Substitutions in a nanobody against a peroxiredoxin

The target is a thioredoxin-dependent peroxiredoxin from Actinomycetes.

Target sequence: MDGQRLEVGDKAPDFCLPDADGNEVCLKDLGRVLIYVYPAAMTPGCTTETCDFNAASEDFDTAGMKIVGLSPDSPEKLAKFRDKYDISFPLLSDPSKETLTAYGAFGEKKNYGKVVQGVIRSTFVVEADGTLSFARYNVRAKGHVNMVAGLLDVDLTEQPGA

Starting nanobody, numbered sequentially rather than by an antibody scheme: QVQLVESGGGSVQAGGSLRLSCAASGYNSFVRVYGWFRQAPGKEREGVAALRKLKRITYYADSVKGRFTVSLDNAKNTVYLQMNSLKPEDTALYYCAASQRPPGGYLEPEGYAYWGQGTQVTVSA

Predicted starting complex, target first:
């Protein structure tokens, strides 16, 4: 089932999803949050995007914005992903793809010239009141975090001693 | 929202070692910094060690440098304080603390929103 794409100003679809440890994380408890959607943990593009968000995660905190990742991977695969790359924010599991579909981040895409169903790499910001303030679909993993930080006026800084 | 439970306290003779554990649960994946603090009777709570999750950067009070080591086992959501070469002046109630934002001072209690119940460490002469 294809989801309808969200627009800025929409009420973001609610969710409660397990993180890598199986703990429930609910949208209503996150405050202002950046949600980035990626197709599959451990793949080169998803690893690049996740590590780039991880390196920037404290800068996003300073701007008042938490980060969560969202994919159809199982909690067990996400735990391996988190541990391998020392990821410091939650990776949320949506194996049924219900939340992904509600966000318009699962649907038709081209793969080798064929139309298939798949996860659409996307980035959203949901405000503390549940209102969507940012939405980008069909994003590229490389360079994405720098682009999003610029659009959201998040100052990316070098860490002391880095 | 973040729950912290300390364990591993006890009594040892001077020169001995103890390892404190702090099991984190709840919204612990949003924690940016863990800290260890201690308070002896009649004294102010003081920072002992802190660990910043991003890049695993550690901070120590001068009084414990070279003797204490803070570490994190991310898979177990557990922070440790390895305490070696213990002295009678290390006797205190030891607290685990957490912050979901980088604090201004890593060894300052005011920067931490979440606290455990404490575990007693007693070092005999």

Every structure and binding outcome here is a computed prediction, not a measurement.

The first candidate carries L54N in the binder's CDR2, where leucine rests against N54 and E58 of a target helix. On assessment, it is predicted to underperform its parent, the best design so far. The asparagine cannot be placed reliably, but a shorter, polar side chain probably covers the helix less well.

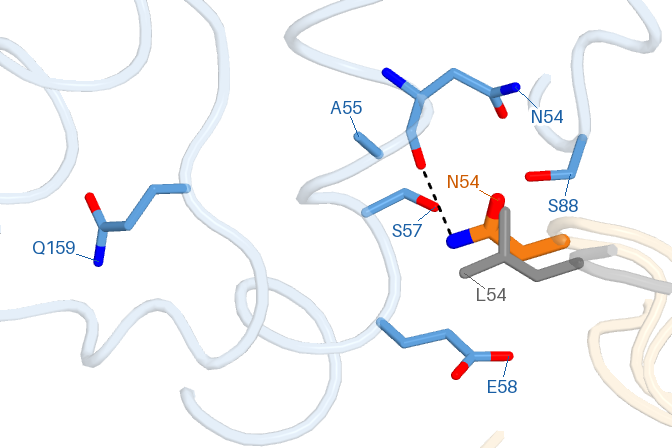
L54N near target N54, S57 and E58, with the old side chain gray, the new one orange and target residues blue. Here and below, any dashes link polar atoms that lie close in one sampled model; the description keeps to bonds found in a majority of the models.

R32Q changes a CDR1 arginine that forms a salt bridge with target D61, hydrogen bonds to target S57 and S88, including the S88 backbone, and lies against S57. Here the substitution sharply lowers predicted binding. No dependable pose emerges. Glutamine can hydrogen bond, but it likely lacks the reach and charge this network needs.

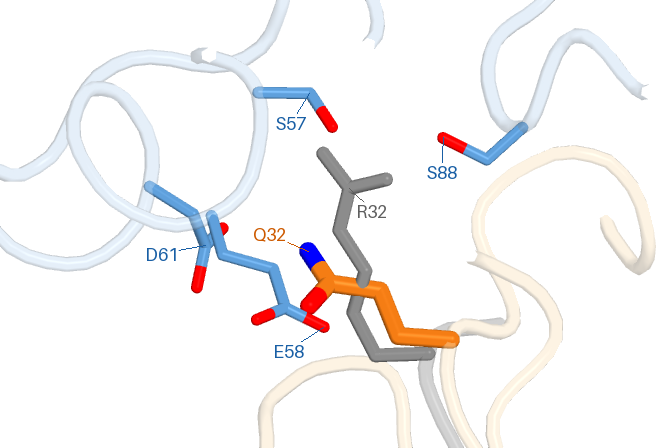
R32Q with target S57, D61 and S88.

L54Q again replaces the leucine lying on target N54 and E58. This candidate is expected to associate less readily than the parent. Its contacts are uncertain, but since the longer amide also falls short, polarity seems a likelier problem than length.

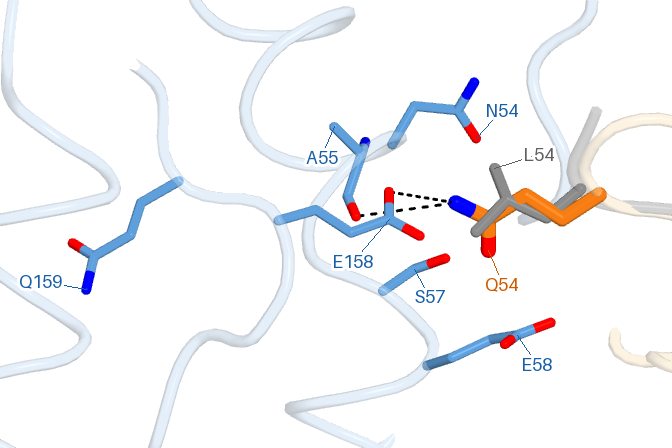
L54Q beside target N54, E58 and E158.

S29R alters a CDR1 serine that hydrogen bonds to target D19 and sits against target P90. With this substitution, modelled binding suffers badly, and the pose is unresolved. Arginine might seem a natural partner for D19, but the site may have no room for a long, charged side chain.

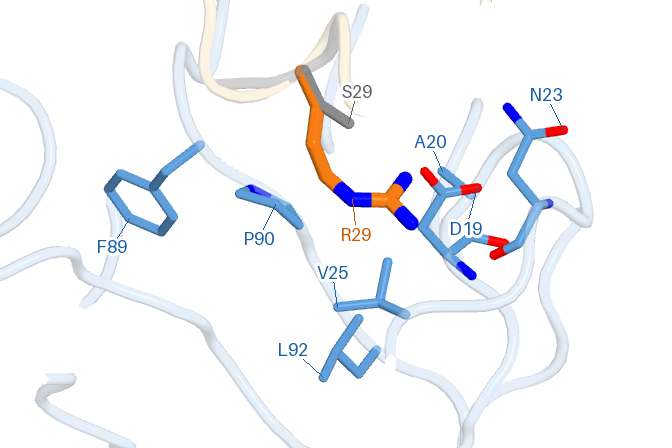
S29R laid onto the parent's pose, near target D19, F89 and P90.

N28I replaces a CDR1 asparagine that only grazes target N23. Predicted binding after the substitution is weaker. There is no trustworthy pose, and so faint an original contact does not explain the loss. A branched, hydrophobic residue may suit the loop's shape or exposure poorly.

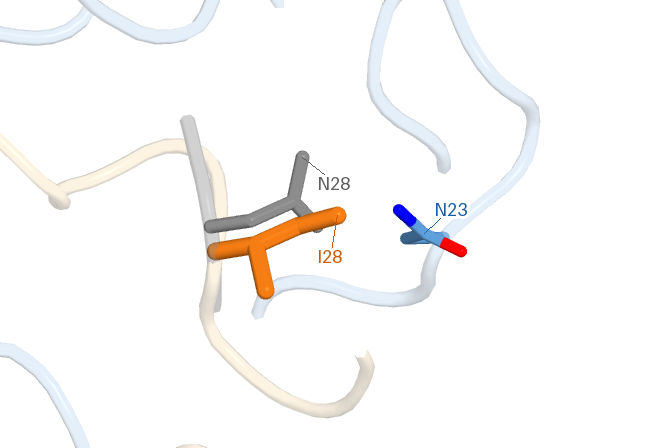
N28I next to target N23.

P102G removes the CDR3 proline ring that leans on target E58. Judged against the parent, this candidate's computed hold on the target is looser. Its geometry is unsettled, but glycine has no side chain to lay against E58, and that lost packing is a plausible cause.

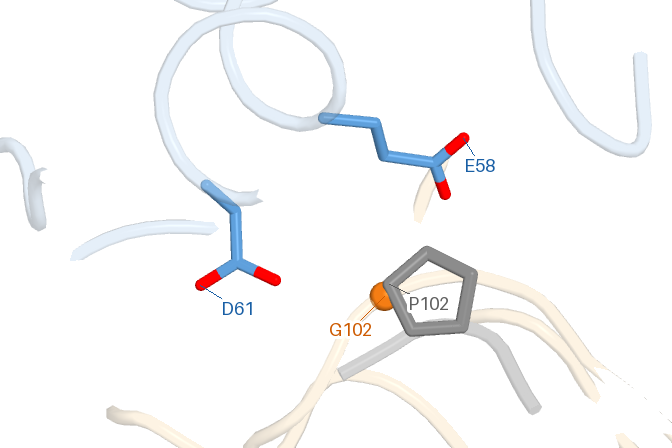
P102G with target E58 and D61.

L54D puts an acid in place of the leucine touching target N54 and E58. The resulting binder is predicted to perform far below the parent. Although no pose can be trusted, aspartate would both give up nonpolar surface and bring negative charge near E58, which could be why it fares worse than either neutral amide.

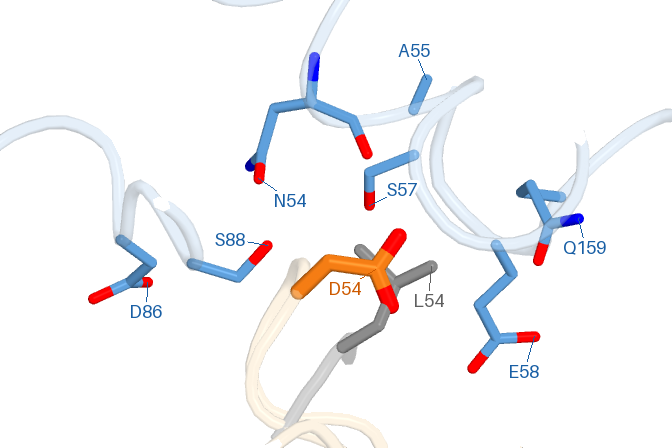
L54D among target N54, E58 and D86.

R52M replaces a CDR2 arginine that lies along target E58 and forms a salt bridge with it. Here the change greatly reduces expected binding, leaving no reliable picture of the complex. Methionine keeps a long, flexible chain, so the missing positive charge is the likely cost.

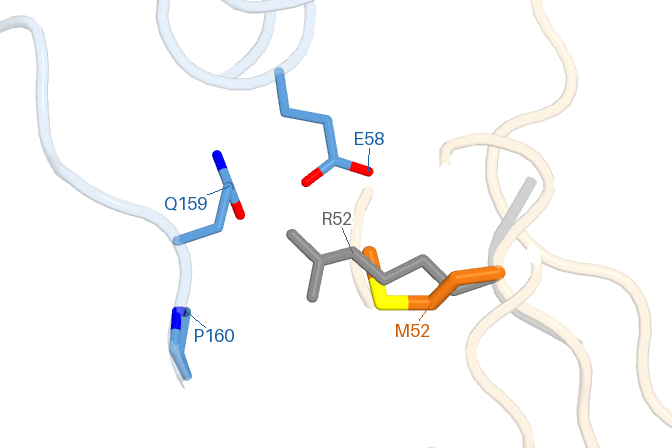
R52M overlaid on the parent's pose, with target E58, Q159 and P160.

S29D returns to the serine that contacts target D19 and P90. The candidate is predicted to associate much less readily than the parent. Its contacts cannot be assigned, though repulsion from D19 is plausible. With charges of both signs faring badly, the cost of burying charge in a tight space may also matter.

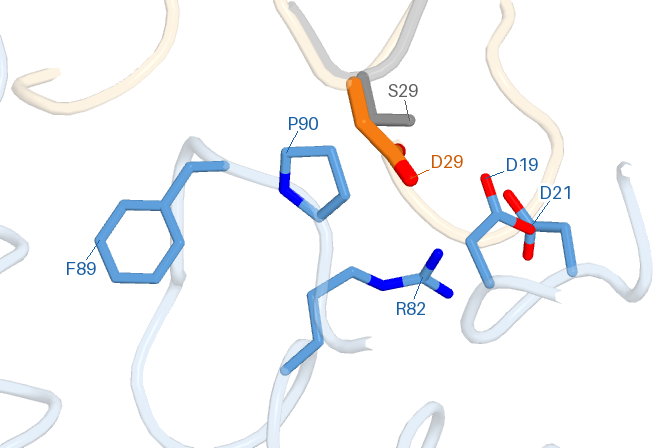
S29D superimposed on the parent's pose, near target D19, D21 and P90.

Y27R exchanges a CDR1 tyrosine that rests on target D29 and hydrogen bonds to it. In this case, computed binding suffers severely. The model offers no convincing pose, and so no evidence of a new salt bridge. The position may prefer a ring to a long, flexible cation, even beside an acid.

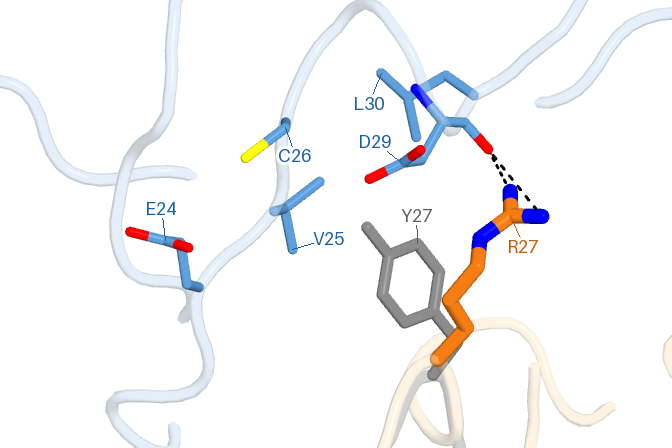
Y27R with target E24, D29 and L30.

S29F tries a large, uncharged ring in place of the serine beside target D19 and P90. Binding after this substitution is predicted to be weaker, though the loss is smaller than with arginine or aspartate. The ring's position is uncertain, but the pattern suggests that bulk is unwelcome here and that charge adds a further penalty.

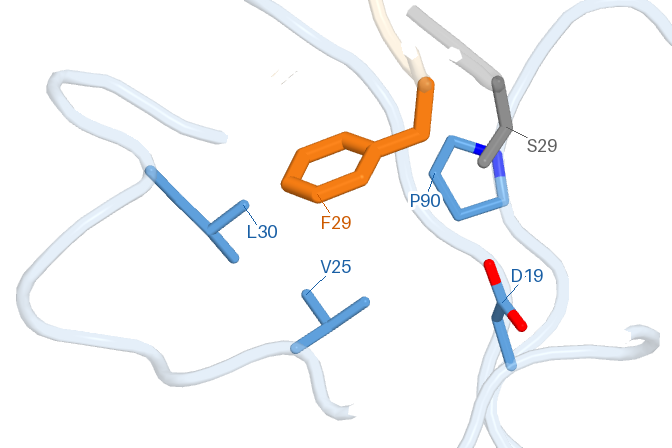
S29F near target D19, V25, L30 and P90.

R32V puts a short, branched side chain in place of the arginine linking target S57, D61 and S88. Compared with the parent, its modelled grip is far looser, with no well-defined pose. Valine's side chain can form neither a salt bridge nor hydrogen bonds, so the network is presumably lost.

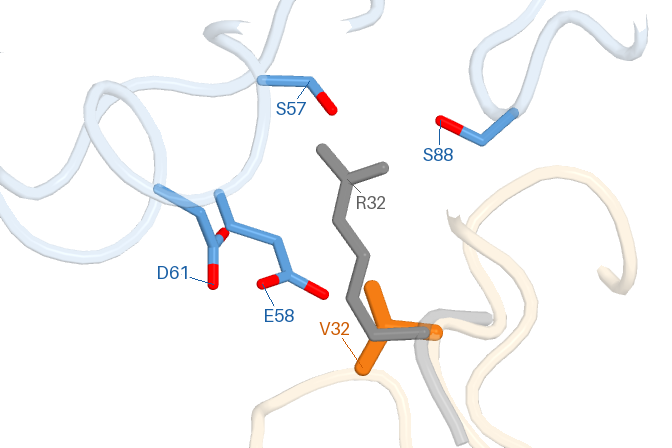
R32V facing target S57, D61 and S88.

S29G removes the side chain that hydrogen bonds to target D19 and presses on target P90. On assessment, this binder is predicted to outperform the parent, and it becomes the new parent. Glycine only brushes target S88, F89 and P90, and the bond to D19 is gone, so the contacts alone do not explain the gain. Since every larger replacement fares worse, glycine's small size or backbone freedom may let CDR1 settle more comfortably.

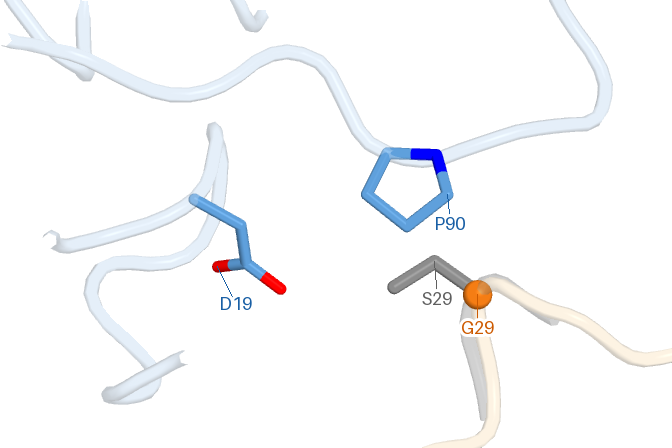
S29G with target D19 and P90.

Y27H, made on the parent carrying S29G, replaces the tyrosine that touches and hydrogen bonds to target D29. Here the substitution raises predicted binding and is carried forward. Histidine still lies against D29, without the hydrogen bond. Taken with the arginine result, this suggests that a compact ring fits well and that the tyrosine's bond is dispensable.

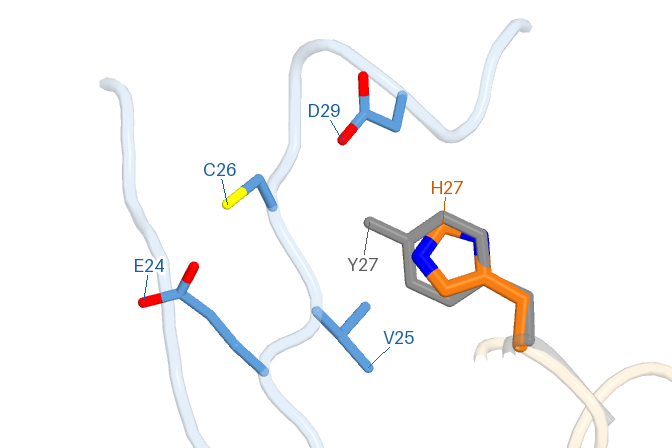
Y27H beside target E24, C26 and D29.

F30I changes a CDR1 phenylalanine that, in the current parent, nestles among target V25, L30, K66, V68 and P90. This candidate is expected to associate far less readily than the parent. Its placement is unclear, but isoleucine, though also hydrophobic, probably cannot fill this largely nonpolar patch as a broad, flat ring does.

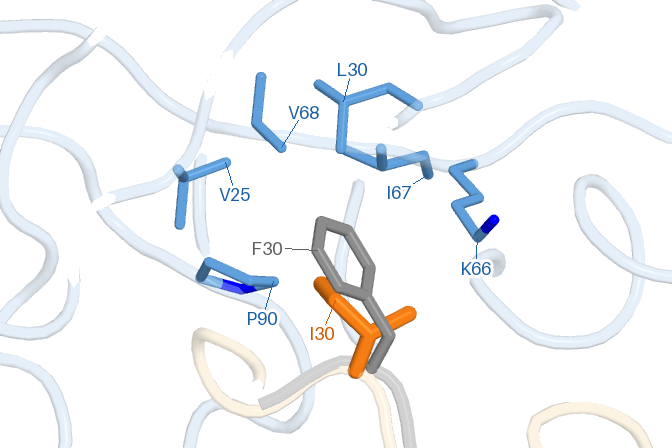
F30I laid onto the parent's pose, among target V25, L30, K66, V68 and P90.

R32Q is now tried on the parent carrying S29G and Y27H, where the arginine keeps its bonds to target S57, D61 and S88 and also lies against D61. Predicted binding again suffers heavily, and no credible pose results. A large loss in both backgrounds strengthens the inference that arginine's charge and reach are needed.

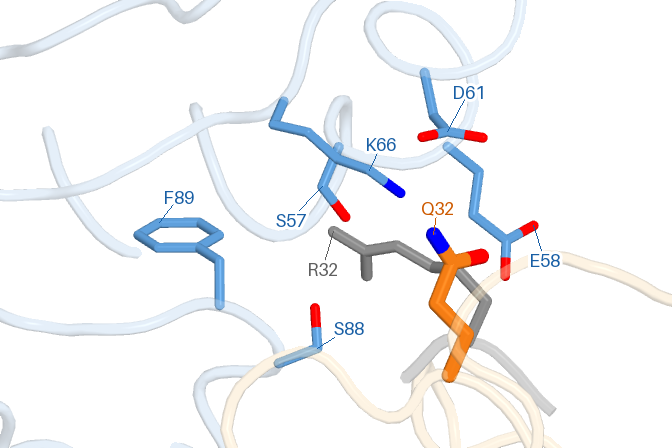
R32Q with target S57, D61, K66 and S88.

P102L replaces the CDR3 proline resting on target E58. Modelled binding after the substitution is stronger, and it is kept. Leucine also sits against E58. Elsewhere, the backbone of binder G26 gains a hydrogen bond to target N23, binder K53 gains one to the backbone of target S88, and binder H27 loses its packing against target D29. Alongside the glycine result, this suggests that nonpolar bulk matters more here than proline's rigidity, although some of the benefit may come from the wider rearrangement.

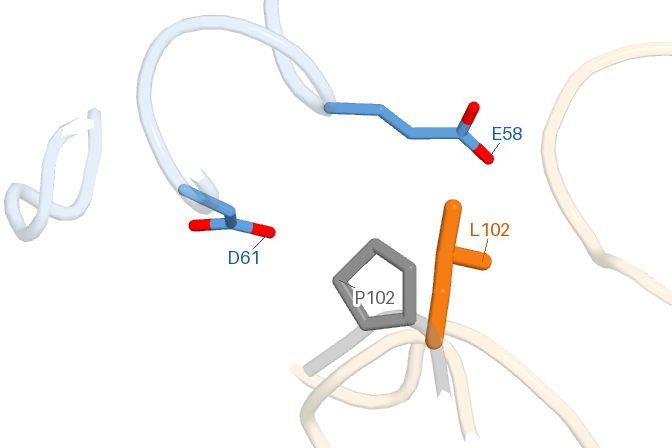
P102L next to target E58 and D61.

The best design overall combines Y27H, S29G and P102L. It is predicted to bind far better than the starting nanobody, with moderate confidence in the modelled interface.

Final sequence: QVQLVESGGGSVQAGGSLRLSCAASGHNGFVRVYGWFRQAPGKEREGVAALRKLKRITYYADSVKGRFTVSLDNAKNTVYLQMNSLKPEDTALYYCAASQRLPGGYLEPEGYAYWGQGTQVTVSA

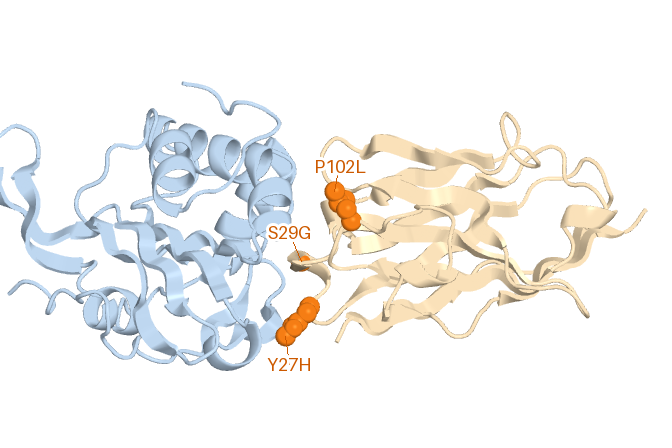
The whole final complex, with the target pale blue, the binder pale orange and the side chains that differ from the start as orange spheres.

The predictions favor a binder that meets this target's acidic helix with arginines and its neighboring nonpolar patch with an aromatic ring. Binder R32 pairs with target D61 while bonding to S57 and S88, binder R52 pairs with target E58, and binder F30 covers target L30, K66, V68 and P90. Every replacement tried at these positions carries a large predicted cost. Leucine is favored at binder positions 54 and 102, both against target E58, while CDR1 does best with glycine at 29 and histidine at 27, although that ring no longer rests on target D29 in the final model.

That model also has salt bridges from binder K55 to target E158 and binder R56 to target D86, along with hydrogen bonds from binder G26, K53, N77 and Q100 to target N23, S88, D21 and K66, respectively. No substitution tests their importance.

The predictions argue against polar and especially acidic residues at binder position 54, bulk or charge at 29, arginine at 27, isoleucine at 28 and glycine at 102. They favor preserving the arginine salt bridges to the helix, but they do not reward adding an arginine simply because a target acid is nearby.